Designing a minibinder for the RQC P-site tRNA stabilizing factor

The target is the RQC P-site tRNA stabilizing factor from Bacillota. Its site combines a hydrophobic patch of strand and loop residues, a positively charged loop and a helix bearing acidic side chains.

Target sequence: MRVDKFLKNSRIIKRRSVAKEACDSQRVMVNGKAAKAGTELAVGDRIDIEFGNSSISVIVDALLDSAKKDDAASMYHAIN

Starting binder, 76 residues: HMSAAAKKKKEEAENEAYIRQALKDAKKHPEELMELMIHLLIRIEKTDNPKLRKRYKRVYKEASRMYKEYMKRAAQ

A model of the two together, with the target as the first chain:
Amino acid sequence: MRVDKFLKNSRIIKRRSVAKEACDSQRVMVNGKAAKAGTELAVGDRIDIEFGNSSISVIVDALLDSAKKDDAASMYHAIN
Amino acid sequence: HMSAAAKKKKEEAENEAYIRQALKDAKKHPEELMELMIHLLIRIEKTDNPKLRKRYKRVYKEASRMYKEYMKRAAQ
Repeated sequence: MRVDKFLKNSRIIKRRSVAKEACDSQRVMVNGKAAKAGTELAVGDRIDIEFGNSSISVIVDALLDSAKKDDAASMYHAIN
Repeated sequence: HMSAAAKKKKEEAENEAYIRQALKDAKKHPEELMELMIHLLIRIEKTDNPKLRKRYKRVYKEASRMYKEYMKRAAQ
């Protein structure tokens, strides 16, 4: 699953255009490396998102194609 | 077919509308502030209009303050 689709389906970044631009501006890292919007994810991958002086870090727990609201939180868990 | 200038103007209007609505909703939905902040940072970098950039910086500072307060409450 592409990282931009994952961010949308998990509702971490709900607008796909914002998710793609976040990757293009090097605000999204996968396993410590700047990710492109098309970077493929695996379960267990670490995603870091930087925005100003703040950041969030998550671990991929599931790659669900169906983005039901109730399922979105099961796709990842936060670290830090 | 839309011209490049008309497409840019439409995108700027849609971005402005999203930002205004997201800031209005932020008191009820502070969990969405991260996406708003990312969007504003990108618009600050990309806009060629200095009046828009200054406005986006002001809104970003407000959103950042609200996000930090939200995160502080969530940690308590």

The binder's second helix makes most of the contacts, reaching the target's Phe51 in the patch, Lys14 and Arg15 in the loop, and Glu21 on the helix. All structures and outcomes here are computed, and none has been confirmed by experiment. Each candidate is made from and compared with the template, the best design so far. Residues belong to the binder unless identified as the target's.

Q: Lys46 forms a salt bridge with target Glu21, and Tyr67 rests on target Phe51. What follows from glutamate in place of Lys46 and phenylalanine in place of Tyr67?

A: The pair is predicted to be harmful. Phe67 keeps the ring contact, but Glu46 has no stable partner. Reversing the charge near an acidic helix is a plausible cause, though neither substitution is isolated.

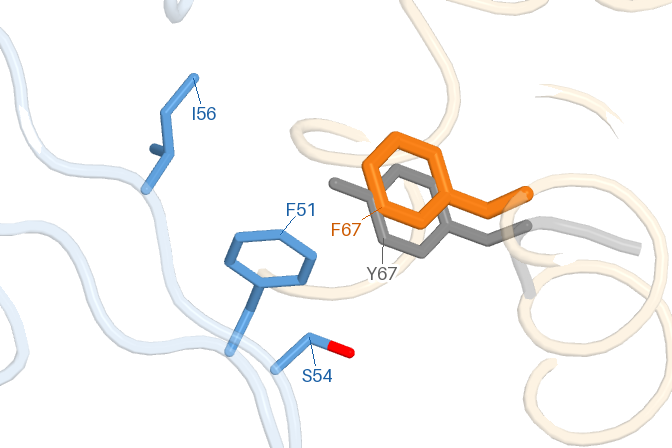
Phenylalanine in place of Tyr67 near target Phe51, Ser54 and Ile56, with the old side chain gray, the new one orange and target residues blue. These views use one predicted model apiece and draw its polar contacts as dashes; a bond that most other predictions lack is treated as absent in the text.

Q: Ile42 lies against target Glu21, while Glu45 pairs with target Arg27. What about phenylalanine in place of Ile42 and glutamine in place of Glu45?

A: This is predicted to be very harmful, and the binder cannot be placed reliably. Added bulk or lost charge could be responsible.

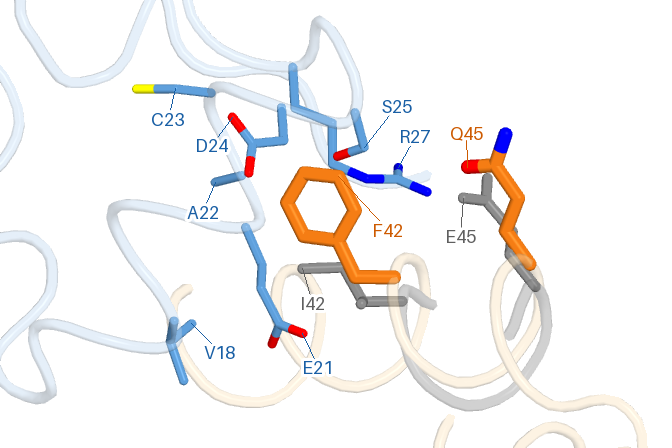
Phenylalanine in place of Ile42 and glutamine in place of Glu45, overlaid on the template's pose near target Glu21 and Arg27.

Q: Leu41 touches target Arg27 and Phe51, sharing the latter with Tyr67. How does alanine in place of Leu41 fare alongside tryptophan in place of Tyr67?

A: The prediction is harmful. Ala41 still meets target Phe51 and makes a backbone hydrogen bond to target Arg27, but Trp67 loses contact. Ile38 reaches target Ile49, and Tyr60 bonds to the backbone of target Phe51. These gains apparently cannot offset thinner packing around that ring.

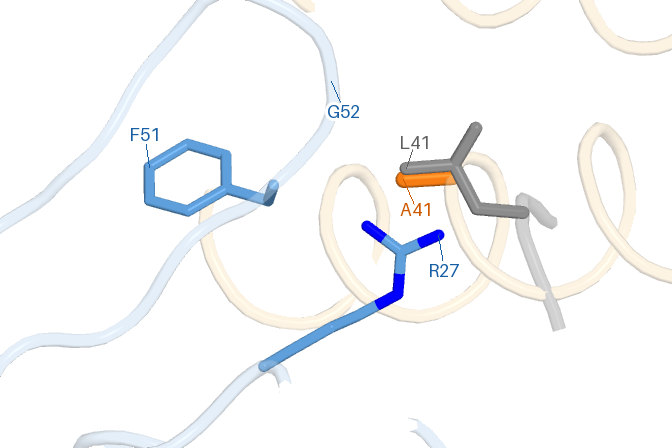
Alanine in place of Leu41, near target Arg27, Phe51 and Gly52.

Q: Glu35 lies along target Ile13, Lys14 and Arg15, hydrogen bonding to the backbone of the last two. Tyr67 meets target Phe51. What happens with glutamine in place of Glu35 and phenylalanine in place of Tyr67?

A: A very harmful effect is predicted, with no dependable placement. A carboxylate probably suits the basic loop's backbone NH groups better than a neutral amide, although Phe67 may contribute to the loss.

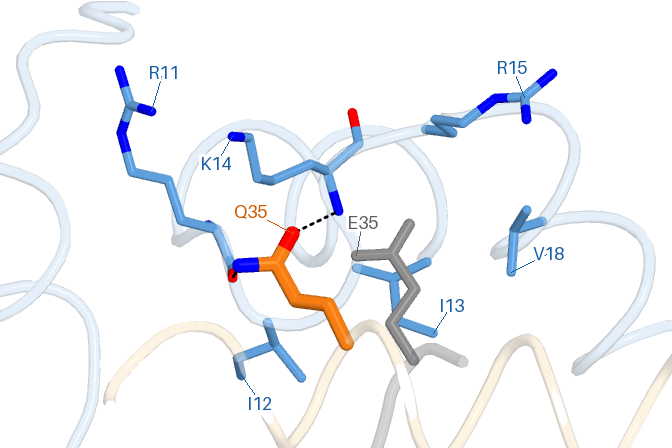
Glutamine in place of Glu35, near target Ile13, Lys14 and Arg15.

Q: Ile42 contacts target Glu21, whereas Glu62 has no lasting contact. What comes of tyrosine in place of Ile42 and glutamine in place of Glu62?

A: Together they are predicted to be helpful, and this candidate becomes the template. Tyr42 stays against target Glu21, which gains a hydrogen bond from His39 but loses its salt bridges with Arg43 and Lys46. Ile38 adds target Val18, and Gln62 remains unengaged. The binder may sit better against the target's helix, but neither substitution can claim the credit alone.

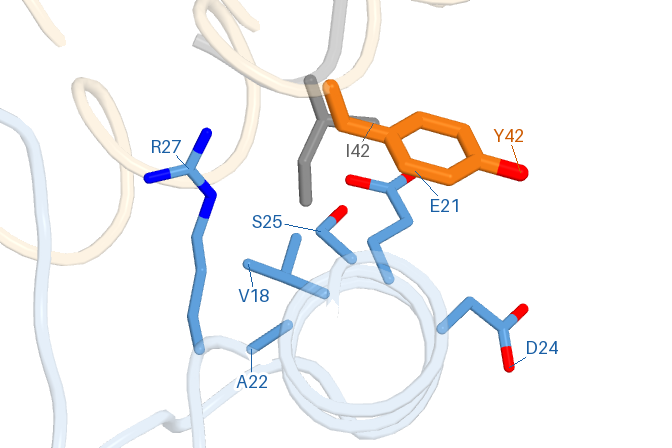
Tyrosine in place of Ile42, near target Glu21, Asp24 and Ser25.

Q: Met34 reaches target Ile12, Phe51 and Ile56, while Met71 makes no steady contact. Suppose we put alanine in place of Met34 and lysine in place of Met71?

A: The prediction is helpful, and both are carried forward. Ala34 touches only target Phe51, and Lys71 has no target partner. The contacts do not explain the gain, though a smaller residue at 34 might ease crowding.

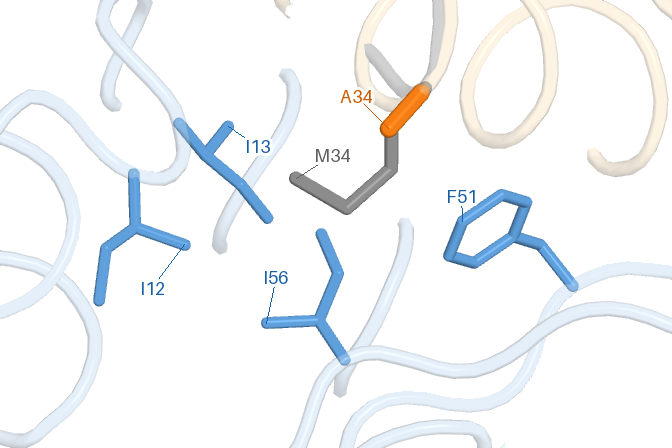
Alanine in place of Met34, near target Ile12, Phe51 and Ile56.

Q: Glu32 leans on target Lys14 and forms a salt bridge with it. What does aspartate in place of Glu32 do?

A: It is predicted to be harmless, with no real gain, so the template stays. Asp32 keeps both interactions, suggesting that either acid can reach.

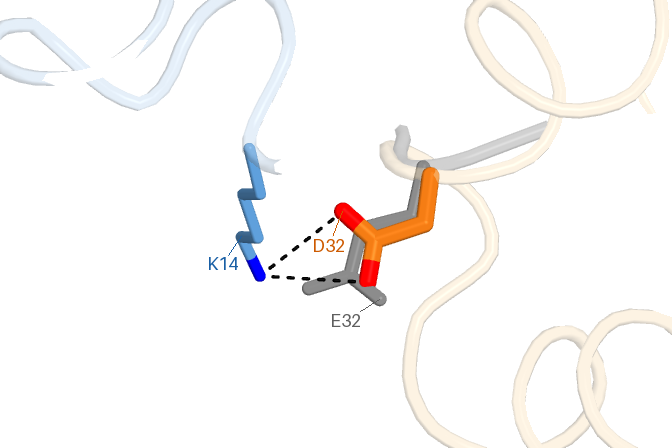
Aspartate in place of Glu32, beside target Lys14.

Q: And alanine in place of Glu32, the same partner of target Lys14?

A: That is predicted to be harmful. Ala32 loses the contact, and Glu35 loses its hydrogen bond to the backbone of target Arg15. The charge pair probably helps hold the binder against the loop.

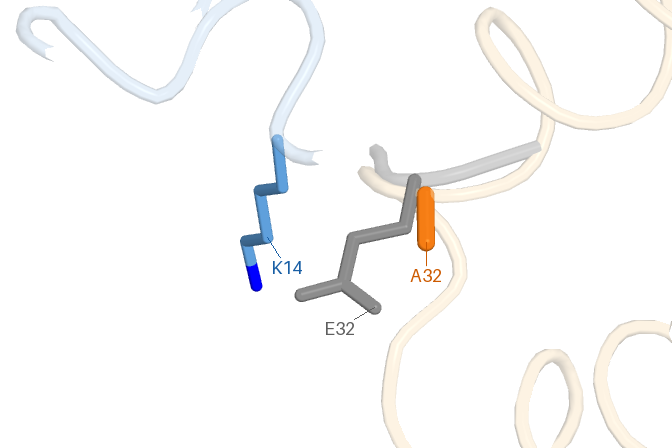
Alanine in place of Glu32, beside target Lys14.

Q: Ala4, in the first helix, has no regular target contact. What is the effect of lysine in place of Ala4?

A: It is predicted to be harmless but is not adopted. Lys4 also finds no partner, presumably being too far from the interface.

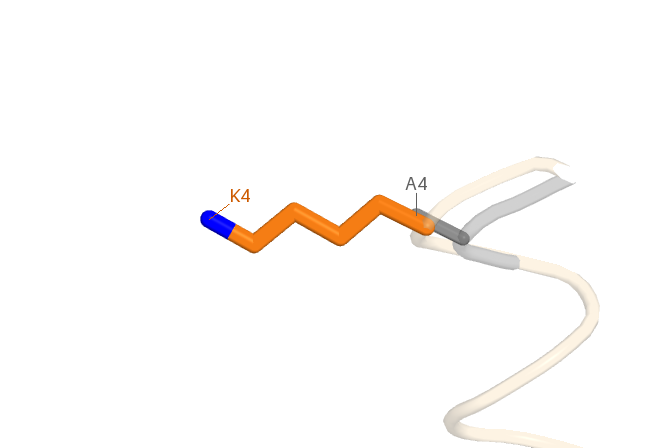
Lysine in place of Ala4, with no target residue close enough to draw.

Q: His39 touches target Val18 and Glu21 and hydrogen bonds to the latter. How does phenylalanine in place of His39 fare?

A: Predicted to be helpful, it enters the template. Phe39 keeps only target Val18, while Arg43 regains its salt bridge with target Glu21. A nonpolar ring likely suits the valine and frees the glutamate for a charged partner.

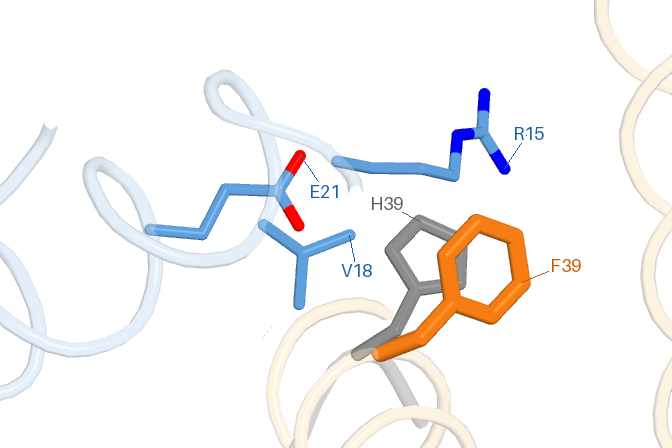
Phenylalanine in place of His39, near target Arg15, Val18 and Glu21.

Q: Tyr42 now spans target Glu21 and Asp24, and Glu45 just grazes target Ser25. What about leucine in place of Tyr42 with aspartate in place of Glu45?

A: The combination is predicted to be harmful. Asp45 pairs with target Arg27 and Lys46 with target Glu21, but Leu42 keeps only target Glu21. Ile38 loses target Val18 and Ala22, and Glu35 trades target Val18 for target Lys14. The lost packing seems to outweigh the new salt bridges.

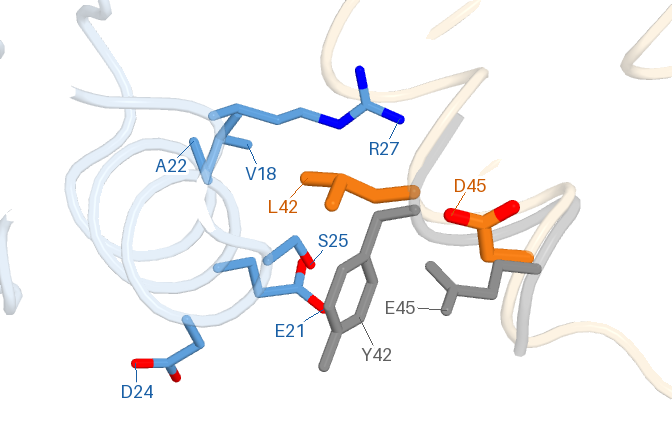
Leucine in place of Tyr42 and aspartate in place of Glu45, near target Glu21, Asp24 and Arg27.

Q: Ala34 sits against target Phe51. What happens with tryptophan in place of Ala34?

A: The predicted effect is very harmful. Trp34 touches target Ile12, Phe51 and Ile56 and bonds to the backbone of the first. However, Glu35 shifts its packing from target Arg15 to target Lys14, and Tyr67 loses target Ser54. The large ring may wedge its neighbours out of position.

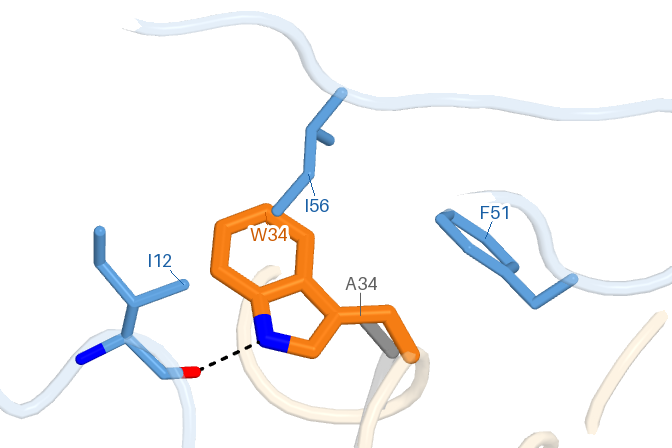
Tryptophan in place of Ala34, near target Ile12, Phe51 and Ile56.

Q: Glu32 pairs with target Lys14, and Tyr42 covers target Glu21 and Asp24. What follows from arginine in place of Glu32 and glutamate in place of Tyr42?

A: They are predicted to be very harmful, leaving the binder's position uncertain. Each would face a like charge, so repulsion at either site is plausible.

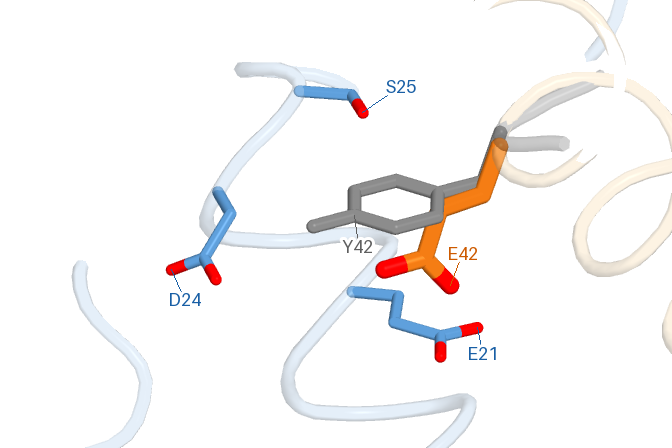
Glutamate in place of Tyr42, overlaid on the template's pose near target Glu21, Asp24 and Ser25.

Q: Leu41 contacts target Arg27 and Phe51. What does phenylalanine in place of Leu41 do?

A: This single substitution is predicted to be very harmful. Phe41 keeps target Arg27 but leaves target Phe51 for target Gly52. Tyr42 gains target Ser25, and Tyr60 bonds to the backbone of target Phe51. The rigid ring probably cannot fit where leucine does.

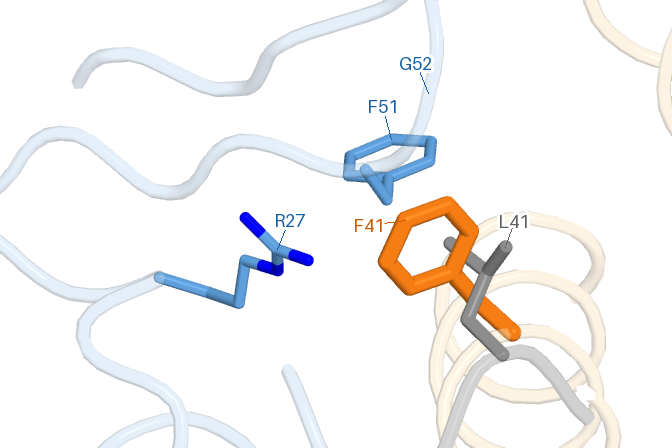
Phenylalanine in place of Leu41, near target Arg27, Phe51 and Gly52.

Q: With Glu32 bridging to target Lys14 and Tyr42 on target Glu21 and Asp24, how do aspartate in place of Glu32 and isoleucine in place of Tyr42 fare?

A: The pair is predicted to be harmless, and the template is unchanged. Asp32 keeps the bridge and Ile42 meets target Glu21 and Arg27, while Ile38 and Phe39 lose target Val18. Tyrosine thus appears replaceable in this setting.

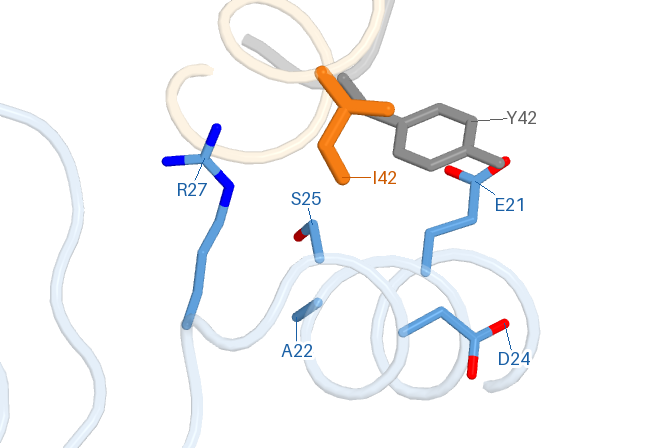
Isoleucine in place of Tyr42, near target Glu21, Asp24 and Arg27.

Q: Ile38 nestles among target Ile13, Val18, Ala22 and Phe51, and Phe39 shares that valine. What comes of phenylalanine in place of Ile38 and isoleucine in place of Phe39?

A: The swap is predicted to be very harmful, and no trustworthy complex emerges. A ring may overfill the space at 38, though losing the ring at 39 could also matter.

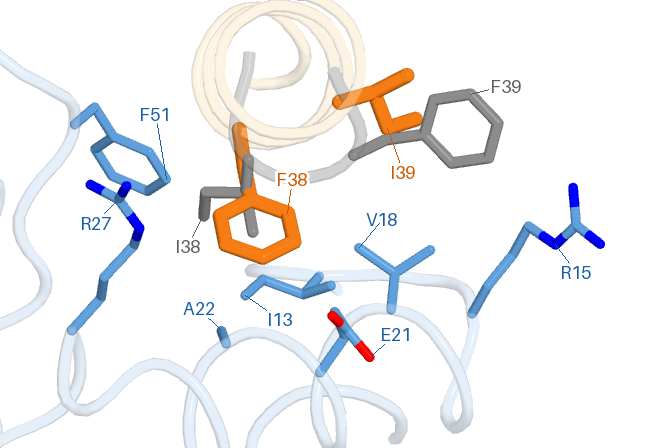
Phenylalanine in place of Ile38 and isoleucine in place of Phe39, near target Ile13, Val18, Ala22 and Phe51.

Q: Arg43 forms a salt bridge with target Glu21, and Glu45 brushes target Ser25. What about tyrosine in place of Arg43 and glutamine in place of Glu45?

A: A very harmful result is predicted. Neither new residue holds a contact, and Glu35 packs against target Lys14 instead of target Arg15 and Val18. Losing the bridge may matter, but an earlier template managed without it, and Gln45 cannot be excluded.

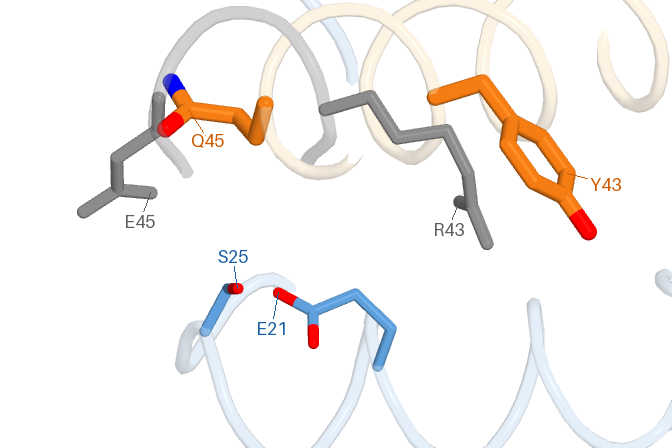
Tyrosine in place of Arg43 and glutamine in place of Glu45, near target Glu21 and Ser25.

The best design carries Ala34, Phe39, Tyr42, Gln62 and Lys71. It is predicted to be far better than the start, with a confidently modelled interface.

Final sequence: HMSAAAKKKKEEAENEAYIRQALKDAKKHPEELAELMIFLLYRIEKTDNPKLRKRYKRVYKQASRMYKEYKKRAAQ

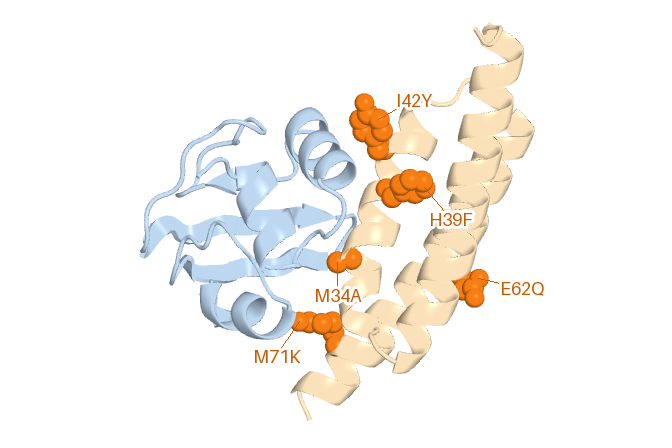
The final complex, with the target pale blue, the binder pale orange and side chains that differ from the start as orange spheres.

The predictions favor a helix that offers acids to the target's basic loop: glutamate or aspartate at 32 for target Lys14, and probably glutamate at 35 for the loop's backbone. Around target Phe51 they favor Ala34, Ile38 and Leu41, accompanied by Met37 and Tyr67. Along the target's helix they favor phenylalanine at 39 against target Val18, with tyrosine or isoleucine at 42 and arginine at 43 beside target Glu21.

They disfavor tryptophan at 34, phenylalanine at 41 and removal of the acid at 32. Paired substitutions also caution against a ring at 38, an acid at 42 or 46, and glutamine at 35 or 45. On this target, extra contacts do not ensure a better prediction when existing packing is lost.